The surface this antibody Fv covers is mostly helical, with a greasy patch set among charged side chains and a short strand alongside. It belongs to a GntR family transcriptional regulator from Enterobacterales. All structures and binding outcomes here are computed predictions, not measurements.

Target sequence: MEIPEPRRLYQQLAADLKERMAQGVYLVGDKLPAGRFIADEKNVSRTLVREAIIMLEVEGYVEVRKGSGIHVVS

Starting design: VH: DVQLQESGPGLVKPSQSLSLTCTVTGYSITSALSWNWIRQFPGNELEWMGYISSTGYTNYNPSLKSRISITRDTSKNQFFLQLNPVTTEDTATYYCARRGGGGRGLDYWGQGTLVTVSA VL: DIKMTQSPSLMSASPGEKVTMTCSASSSSSIIYWYQQKPRSSPKPWIYLASNLASGVPARFSGSGSGTSYSLTISSMEAEDAATYYCQQYNLADYTFGAGTKLEIK

Backbone model:
């Protein structure tokens, strides 16, 4: 059996953003702050934030729309 | 029970438009993450073509951007592919597929329809 | 632009053998999927998010990897496992498939 991949920092950031959505900090129809602002706020790289956003999108919490931003959909 | 079924002409002439319909039953097209078109060339290579999301947002493979359009009719629970103009290099089996939530990727696929582009 | 390289392109295994095939991405991501395809059939979801088995996939299959290198392993080959396996990376609405590994039964 292959050892499961260890939890990544982007998974931790994605979980934090999901918790904020669950708590009503971001509502369906809202836009998240742009990735550079999330990176600055959390003192993390833009690459890490991009990976977290991809995770949120594949799980169905946000939709990234070119030229418009990161939209909360769930 | 989610089912997807591709339909449309199996033969298209070069320089004309390829138009396909995906009919979805057992699930509303406004509820999944996205509704995708994928094609498979005679050498078995798979190419993602684009999607229309549950909210109507479209995203296309950059290699096809000037030729592709994906639309939907939510009242008929269908989404559509147009590729214009086509060449013989567009001969492929065309699939429609759902992207579901929970990170599952392309979890339901149609059975595919062969489209031959030939004079 | 992301490129996915699958290796080998073709392999054979006898019943009971351990099978490992690999998928390499040109850029790092943990959003990796595997699909199984048999002749005249559409691809079937097989492994999602690198290591999770899709519904109905036998426990002898596993997925692993990180960064740019991922693998699919069959602990003990069975005849029904003969198929072509495609890996696929997702990166912000871009889906990139590998060229596939065709697995044959000896």
């Amino acid at each position: 059996m292959e050892i499961p991949e260890p939890r990544r920092l982007y998974q931790q950031l994605a979980a934090d953003l999901k918790e904020r959505m669950a708590q009503g900090v971001y509502l369906v129809g809202d836009k998240l702050p742009a990735g550079r602002f999330i990176a600055d706020e959390k003192n993390v790289s833009r690459t890490l934030v991009r990976e977290a956003i991809i995770m949120l999108e594949v799980e169905g919490y946000v939709e990234v729309r070119k030229g418009s931003g990161i939209h909360v959909v769930s | 029970d989610v089912q997807l079924q591709e339909s449309g002409p199996g033969l298209v002439k070069p320089s004309q438009s390829l138009s396909l319909t995906c009919t979805v039953t057992g699930y509303s097209i406004t509820s999944a993450l996205s509704w995708n078109w994928i094609r498979q060339f005679p050498g078995n290579e798979l190419e993602w073509m684009g999607y229309i999301s549950s909210t109507g947002y479209t995203n296309y493979n950059p290699s096809l951007k000037s030729r592709i359009s994906i639309t939907r009719d939510t009242s008929k629970n269908q989404f559509f592919l147009q590729l214009n103009p086509v060449t013989t290099e567009d001969t492929a089996t065309y699939y429609c597929a759902r992207r579901g939530g929970g990170g599952r990727g392309l979890d339901y696929w149609g059975q595919g329809t062969l489209v031959t582009v030939s004079a | 632009d992301i490129k996915m390289t699958q290796s080998p392109s073709l392999m054979s295994a006898s019943p009971g053998e351990k099978v490992t095939m690999t998928c390499s991405a040109s850029s790092s991501s943990s959003i990796i999927y595997w699909y199984q395809q048999k002749p005249r059939s559409s691809p079937k979801p097989w492994i999602y998010l690198a290591s999770n088995l899709a519904s109905g996939v036998p426990a002898r299959f596993s997925g692993s990897g990180s960064g740019t290198s991922y693998s699919l392993t069959i602990s003990s080959m069975e005849a029904e496992d003969a198929a072509t396996y495609y890996c696929q990376q997702y990166n912000l609405a871009d889906y990139t498939f590998g060229a596939g590994t065709k697995l044959e039964i000896k």

Numbering is sequential along each chain. Binder residues are marked VH or VL, and all others belong to the target. Each variant is built on the current lead, initially the starting design.

## Variant 1: VL D94E

VL D94, in CDR-L3, makes no lasting target contact. Does VL D94E raise binding?

Result: It doesn't; predicted binding is about flat, and the lead stays. Glutamate keeps the charge and adds reach, but still finds no steady partner.

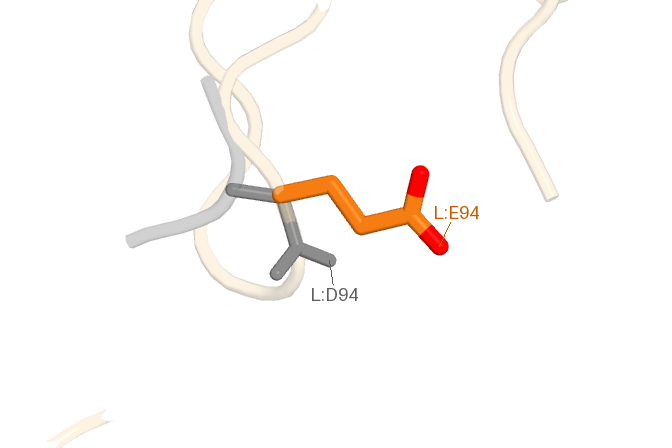
VL D94E, with the old side chain gray and the new one orange; target residues, blue in close-ups, are too distant to appear here. These views use one predicted model apiece and draw its polar contacts as dashes; the text goes by what most predictions agree on, which may be fewer bonds.

## Variant 2: VH T55Y+Y57R

In CDR-H2, VH T55 hydrogen-bonds to target E63 and R65, while VH Y57 rests against both and bonds to the K66 backbone. Does VH T55Y+Y57R hold the target more tightly?

Result: Seemingly not; its predicted grip loosens sharply. No reliable pose emerges. Crowding from the new ring, or an arginine facing R65 and K66, could be responsible.

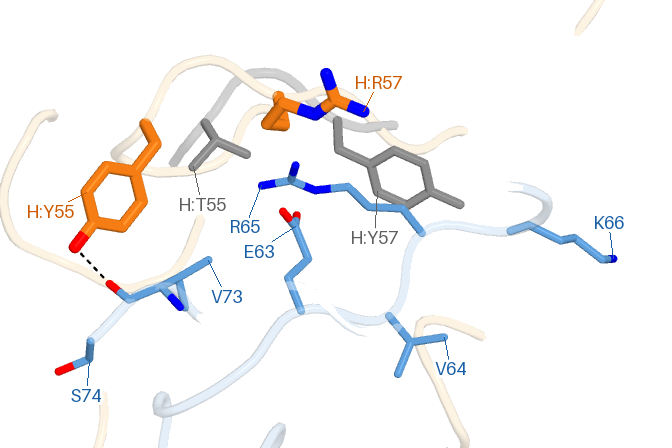
VH T55Y+Y57R beside target E63, V64, R65 and K66.

## Variant 3: VH R104E

VH R104, in CDR-H3, has no steady partner on the target. Would VH R104E outcompete the current lead?

Result: No, it is predicted to lose. Its placement is uncertain, and no lost contact explains why. A negative charge may be unwelcome in a loop near target E59.

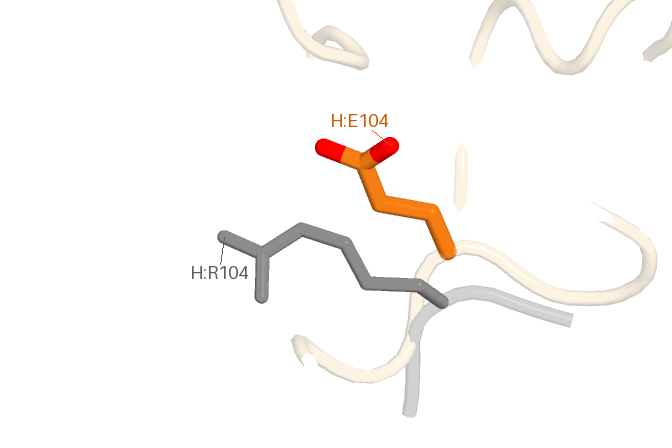
VH R104E laid onto the lead's pose, with no target residue near enough to draw.

## Variant 4: VH S54N+G103P

VH S54 in CDR-H2 has no stable contact, while VH G103 in CDR-H3 shares a backbone hydrogen bond with target V58. Which binds more tightly, VH S54N+G103P or the current lead?

Result: The lead, by a wide predicted margin. The variant cannot be placed reliably. Proline restricts the backbone and may reshape the loop, but either change could be at fault.

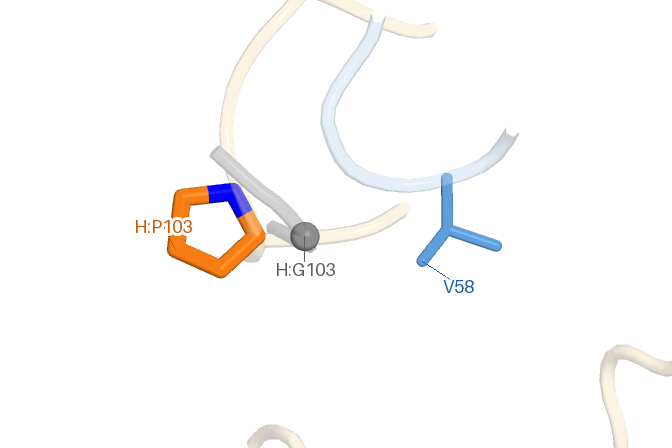
VH G103P laid onto the lead's pose beside target V58.

## Variant 5: VH G103P + VL D94E

This pair replaces VH G103, backbone partner of target V58, and the unengaged VL D94. Where does VH G103P + VL D94E stand relative to the current lead?

Result: Far behind in predicted binding, with no convincing pose. Since VL D94E alone is about neutral, suspicion falls on the proline, at least in this sequence background.

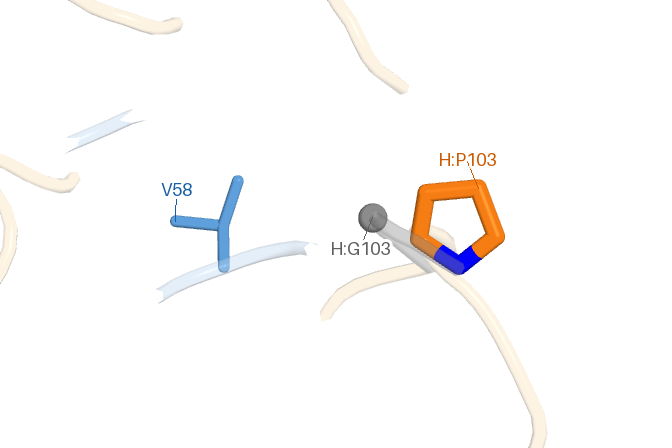
Target V58 with VH G103P, overlaid on the lead's pose.

## Variant 6: VH G102R+G103E

VH G102 and VH G103 bond, backbone to backbone, with target E59 and V58 respectively. Does VH G102R+G103E raise binding?

Result: It doesn't; it greatly lowers predicted binding. The binding geometry is unresolved. Two long, charged side chains may be hard to fit where the backbones run so close.

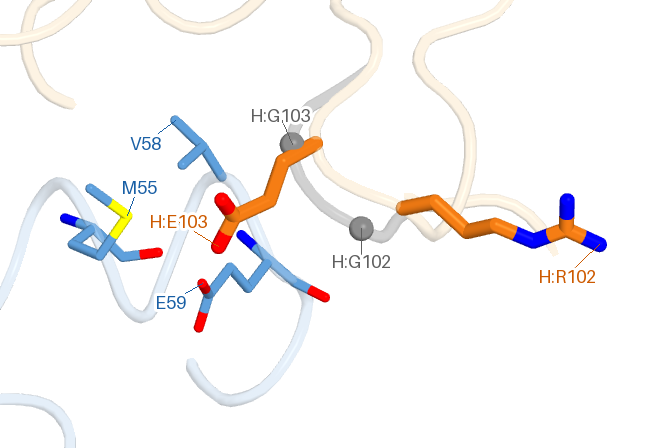
VH G102R+G103E laid onto the lead's pose near target M55, V58 and E59.

## Variant 7: VH L33N+S34Q

In CDR-H1, VH L33 leans on target G60, and VH S34 makes no regular contact. Does VH L33N+S34Q hold on more tightly?

Result: Seemingly yes; predicted binding improves, and this becomes the current lead. VH N33 gives up the G60 contact, but VH Q34 hydrogen-bonds to E57. That glutamate also gains a salt bridge with VH R99 and packing from VL L92. Fuller engagement of E57 probably explains the gain, though neither change is tested alone.

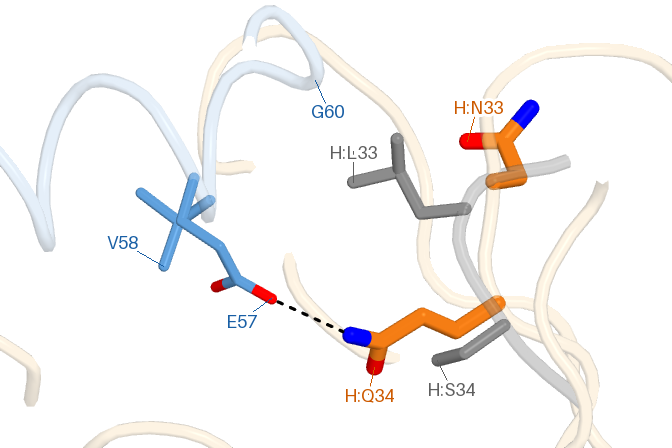
VH L33N+S34Q with target E57, V58 and G60.

## Variant 8: VH A32G + VL Y90W

VH A32 in CDR-H1 grazes target G60. VL Y90 in CDR-L3 hydrogen-bonds to E57 and lies against E57 and V58. Would VH A32G + VL Y90W outcompete the current lead?

Result: No, it is expected to lose badly. VH G32 has no steady contact, and VL W90 keeps only V58. Although VL L92 picks up R50, E57 loses its bond to VH Q34 and its salt bridge to VH R99. The larger ring may disrupt that polar cluster.

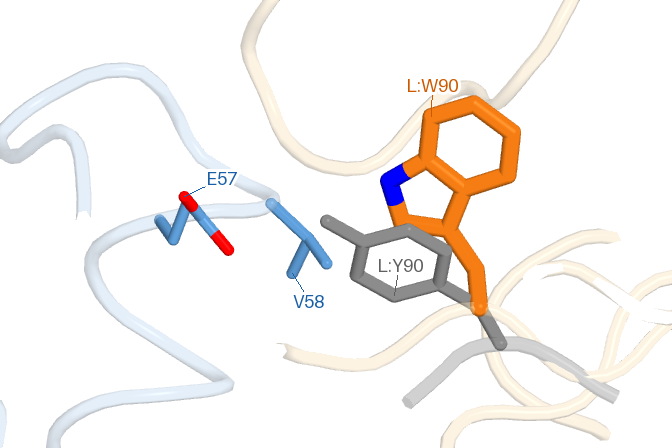
VL Y90W beside target E57 and V58.

## Variant 9: VH G103K + VL Y90F

VH G103 bonds to the target's V58 backbone, and VL Y90 to E57. Which binds more tightly, VH G103K + VL Y90F or the current lead?

Result: The lead is predicted to, by far. VL F90 packs against I54, E57 and V58 but has no hydroxyl to bond with, and E57 also loses its VH Q34 bond and VH R99 salt bridge. New salt bridges, VH K103 to E59 and VL D94 to K66, apparently cannot compensate.

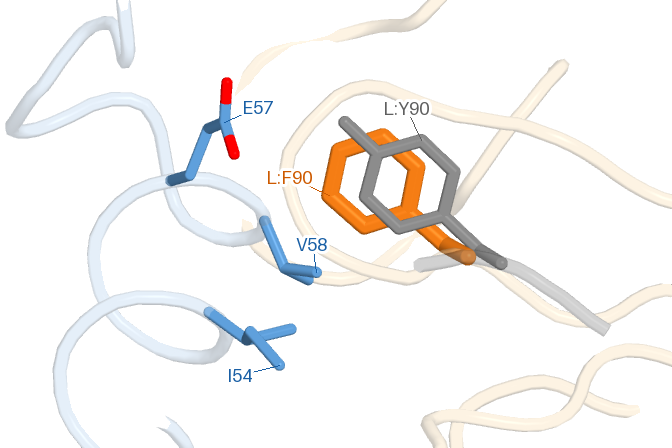
VL Y90F with target I54, E57 and V58.

## Variant 10: VH Y57F + VL Y33T

VH Y57 contacts target E63, R65 and the K66 backbone, while VL Y33 in CDR-L1 just brushes V58. Where does VH Y57F + VL Y33T stand against the current lead?

Result: Behind it in predicted binding. VH F57 retains only R65, and VL T33 has no steady contact. VH N59 gains bonds to the V64 and K66 backbones, but VH G102 and VH G103 lose theirs to E59 and V58. Either missing tyrosine could contribute.

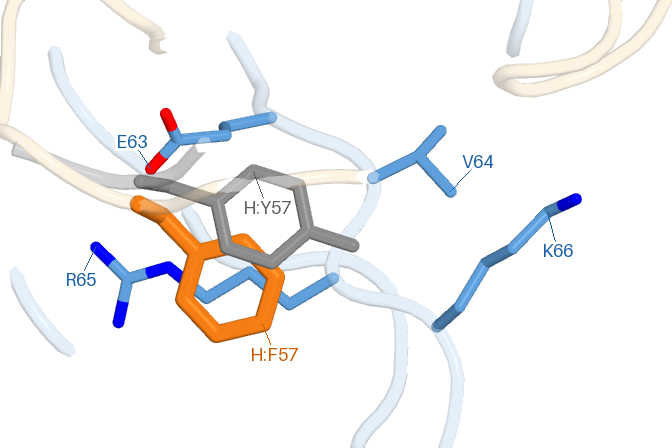
VH Y57F beside target E63, V64, R65 and K66.

## Variant 11: VH G103S + VL Y90F

The lead hydrogen-bonds to target V58 through VH G103 and to E57 through VL Y90. Does VH G103S + VL Y90F raise binding?

Result: It doesn't; computed binding falls steeply, with no trustworthy pose. The missing hydroxyl, shared with variant 9, is a plausible cause, but both variants also replace VH G103.

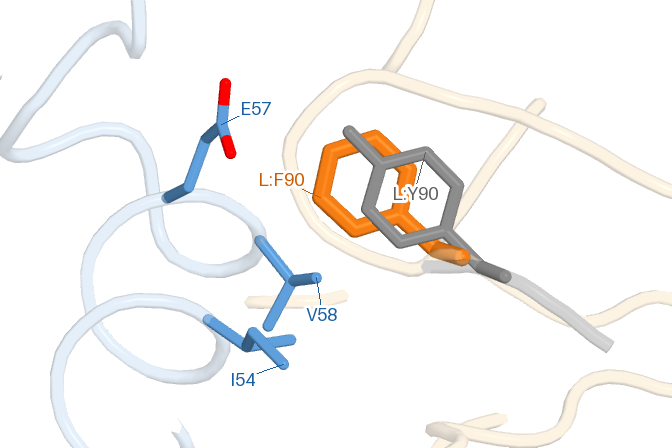
Target I54, E57 and V58 around VL Y90F.

## Variant 12: VL N91R

VL N91 in CDR-L3 hydrogen-bonds to target R50. Does VL N91R hold the target more tightly?

Result: Seemingly not; its modelled grip is much looser. The pose is too uncertain to read, but replacing a neutral partner of R50 with a bulky positive one likely brings repulsion and crowding.

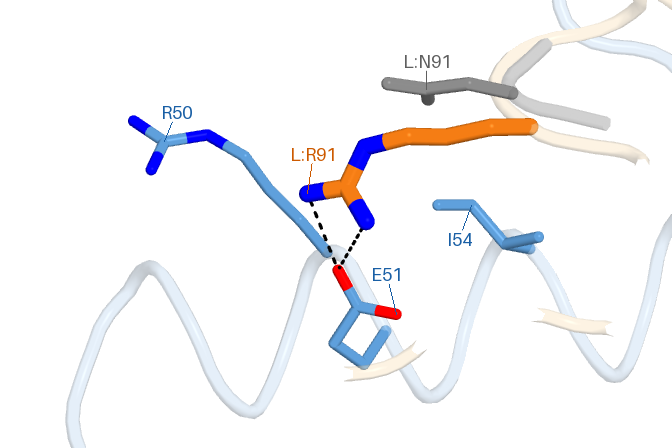
VL N91R near target R50, E51 and I54.

## Variant 13: VH G102V + VL Y33V

VH G102 bonds to the backbone of target E59, and VL Y33 skims V58. Would VH G102V + VL Y33V outcompete the current lead?

Result: No, it is predicted to lose heavily. The pose shifts, with VH V102 meeting Y10, E51, I54 and M55 and VL V33 left unengaged. Hydrogen bonds to R65 and to the E57, V58 and E59 backbones disappear, probably costing more than the new packing returns.

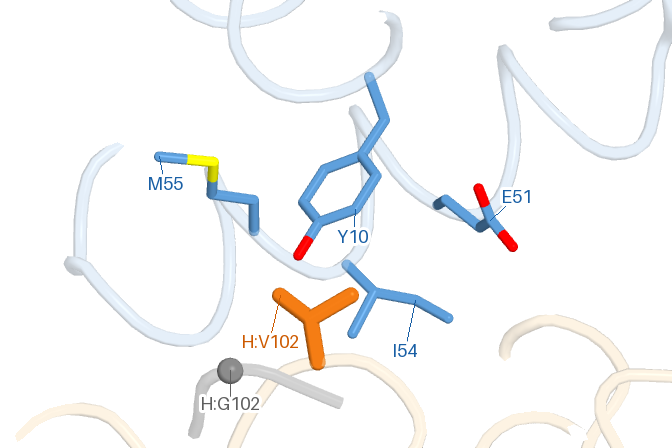
VH G102V near target Y10, E51, I54 and M55, with the old binder laid onto the new pose.

## Variant 14: VH R99V

VH R99 in CDR-H3 lies against target E57, forms a salt bridge with it and bonds to its backbone. Which binds more tightly, VH R99V or the current lead?

Result: The prediction favors the lead. Valine makes no lasting contact, and E57 also loses VH Q34 and VL L92. Arginine's reach and charge appear to help organize this site.

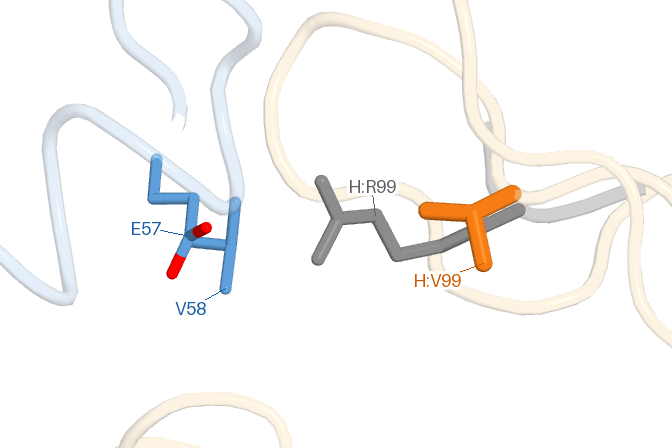
VH R99V with target E57 and V58.

## Variant 15: VH Y57K

VH Y57 lies across target E63 and R65 and bonds to the K66 backbone. Where does VH Y57K stand relative to the current lead?

Result: Far behind in predicted binding, without a dependable pose. Lysine removes both ring and hydroxyl, and its charge probably sits poorly beside R65 and K66.

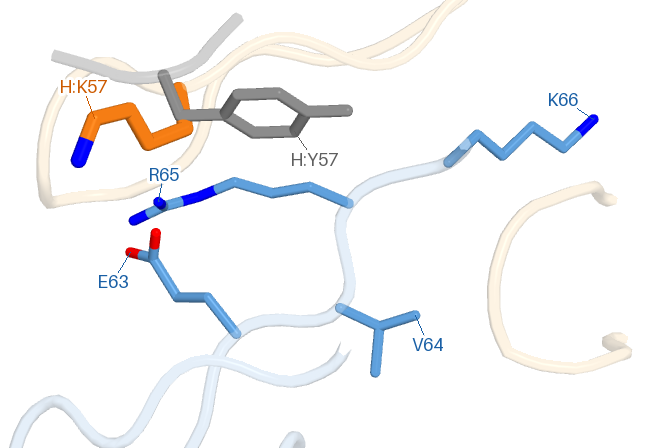
VH Y57K beside target E63, V64, R65 and K66.

## Variant 16: VH G103P

VH G103 makes its backbone hydrogen bond with target V58. Does VH G103P alone raise binding?

Result: It does in the prediction, and this becomes the current lead. The pose shifts, VH P103 nestles against Y10 and M55, VH A32 settles on G60, and the VH Y60 backbone bonds to K66. The V58 bond goes, as do hydrogen bonds from VH Q34 and VH R99 to E57 and from VH T55 to R65.

A rigid, nonpolar ring seems to suit this patch. Variants 4 and 5 carry the same proline, but each has a second change and lacks VH L33N+S34Q, so its value appears to depend on context.

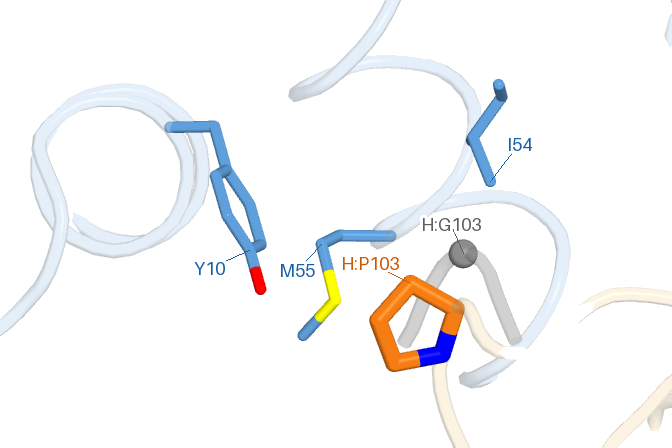
VH G103P near target Y10, I54 and M55, with the old binder laid onto the new pose.

## Variant 17: VH Y51F

VH Y51 in CDR-H2 makes only glancing contact with target V64. Does VH Y51F hold on more tightly?

Result: Seemingly not; its predicted grip loosens. VH F51 has no steady contact, and the VH Y60 bond to K66 is lost. The hydroxyl may help position that neighboring stretch of the binder.

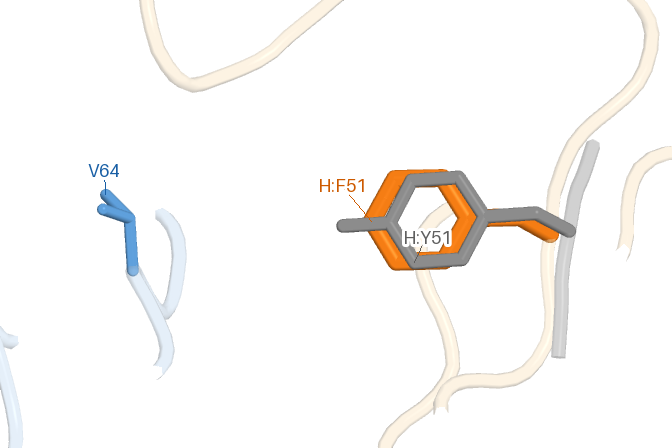
VH Y51F beside target V64.

## Variant 18: VH Y57K+P103L

VH Y57 engages target E63, R65 and K66, while VH P103 sits against Y10 and M55. Would VH Y57K+P103L outcompete the current lead?

Result: No, it is expected to lose by a wide margin, and no clear pose forms. VH Y57K is very damaging alone in variant 15, so the leucine's own effect remains unknown.

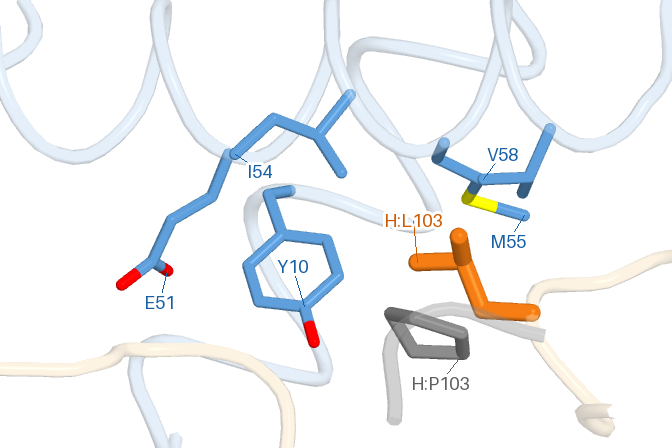
VH P103L among target Y10, E51, I54, M55 and V58.

## What this target wants

The best design is variant 16, which carries VH L33N+S34Q+G103P and is predicted to bind far better than the start.

Final design: VH: DVQLQESGPGLVKPSQSLSLTCTVTGYSITSANQWNWIRQFPGNELEWMGYISSTGYTNYNPSLKSRISITRDTSKNQFFLQLNPVTTEDTATYYCARRGGGPRGLDYWGQGTLVTVSA VL: DIKMTQSPSLMSASPGEKVTMTCSASSSSSIIYWYQQKPRSSPKPWIYLASNLASGVPARFSGSGSGTSYSLTISSMEAEDAATYYCQQYNLADYTFGAGTKLEIK

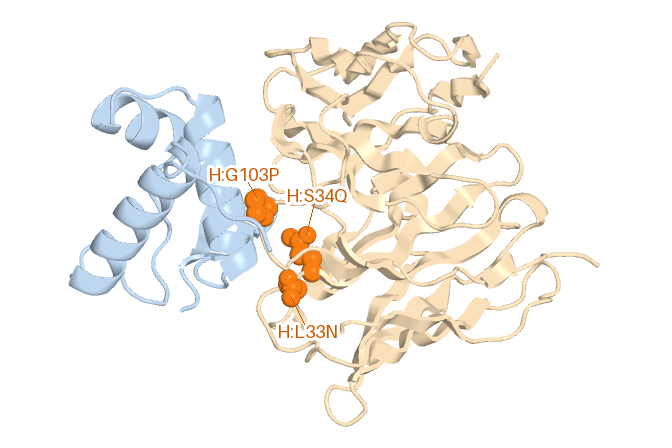
The final complex, with the target pale blue, the binder pale orange and side chains that differ from the start as orange spheres.

The predictions favor surrounding target E57 with a long positive side chain at VH 99 and a hydrogen-bonding ring at VL 90. The arginine is tested directly, while the case for tyrosine rests on paired changes. They also favor the polar pair VH N33 and VH Q34, although neither holds a steady target contact in the final pose.

Along target E63 to K66, the modelled interface uses tyrosine at VH 57, supported by small hydrogen-bonding residues at VH 53, 55 and 59 and an acid at VL 94. Tyrosine is also preferred over phenylalanine at VH 51, despite its light contact.

On the helical face, the predictions favor nonpolar packing: VL I31 on I54, VL L92 on I53 and nearby V64, and VL L49 on Y10. Proline at VH 103 covers Y10 and M55, with a benefit seen only alongside the CDR-H1 pair.

They argue against positive side chains at VH 57 or VL 91, next to the target's own basic residues, and against glutamate at VH 104. Paired changes that enlarge VH G102 also fare poorly. Extra contacts alone do not assure better predicted binding, and every variant seen to give up the E57 salt bridge falls behind.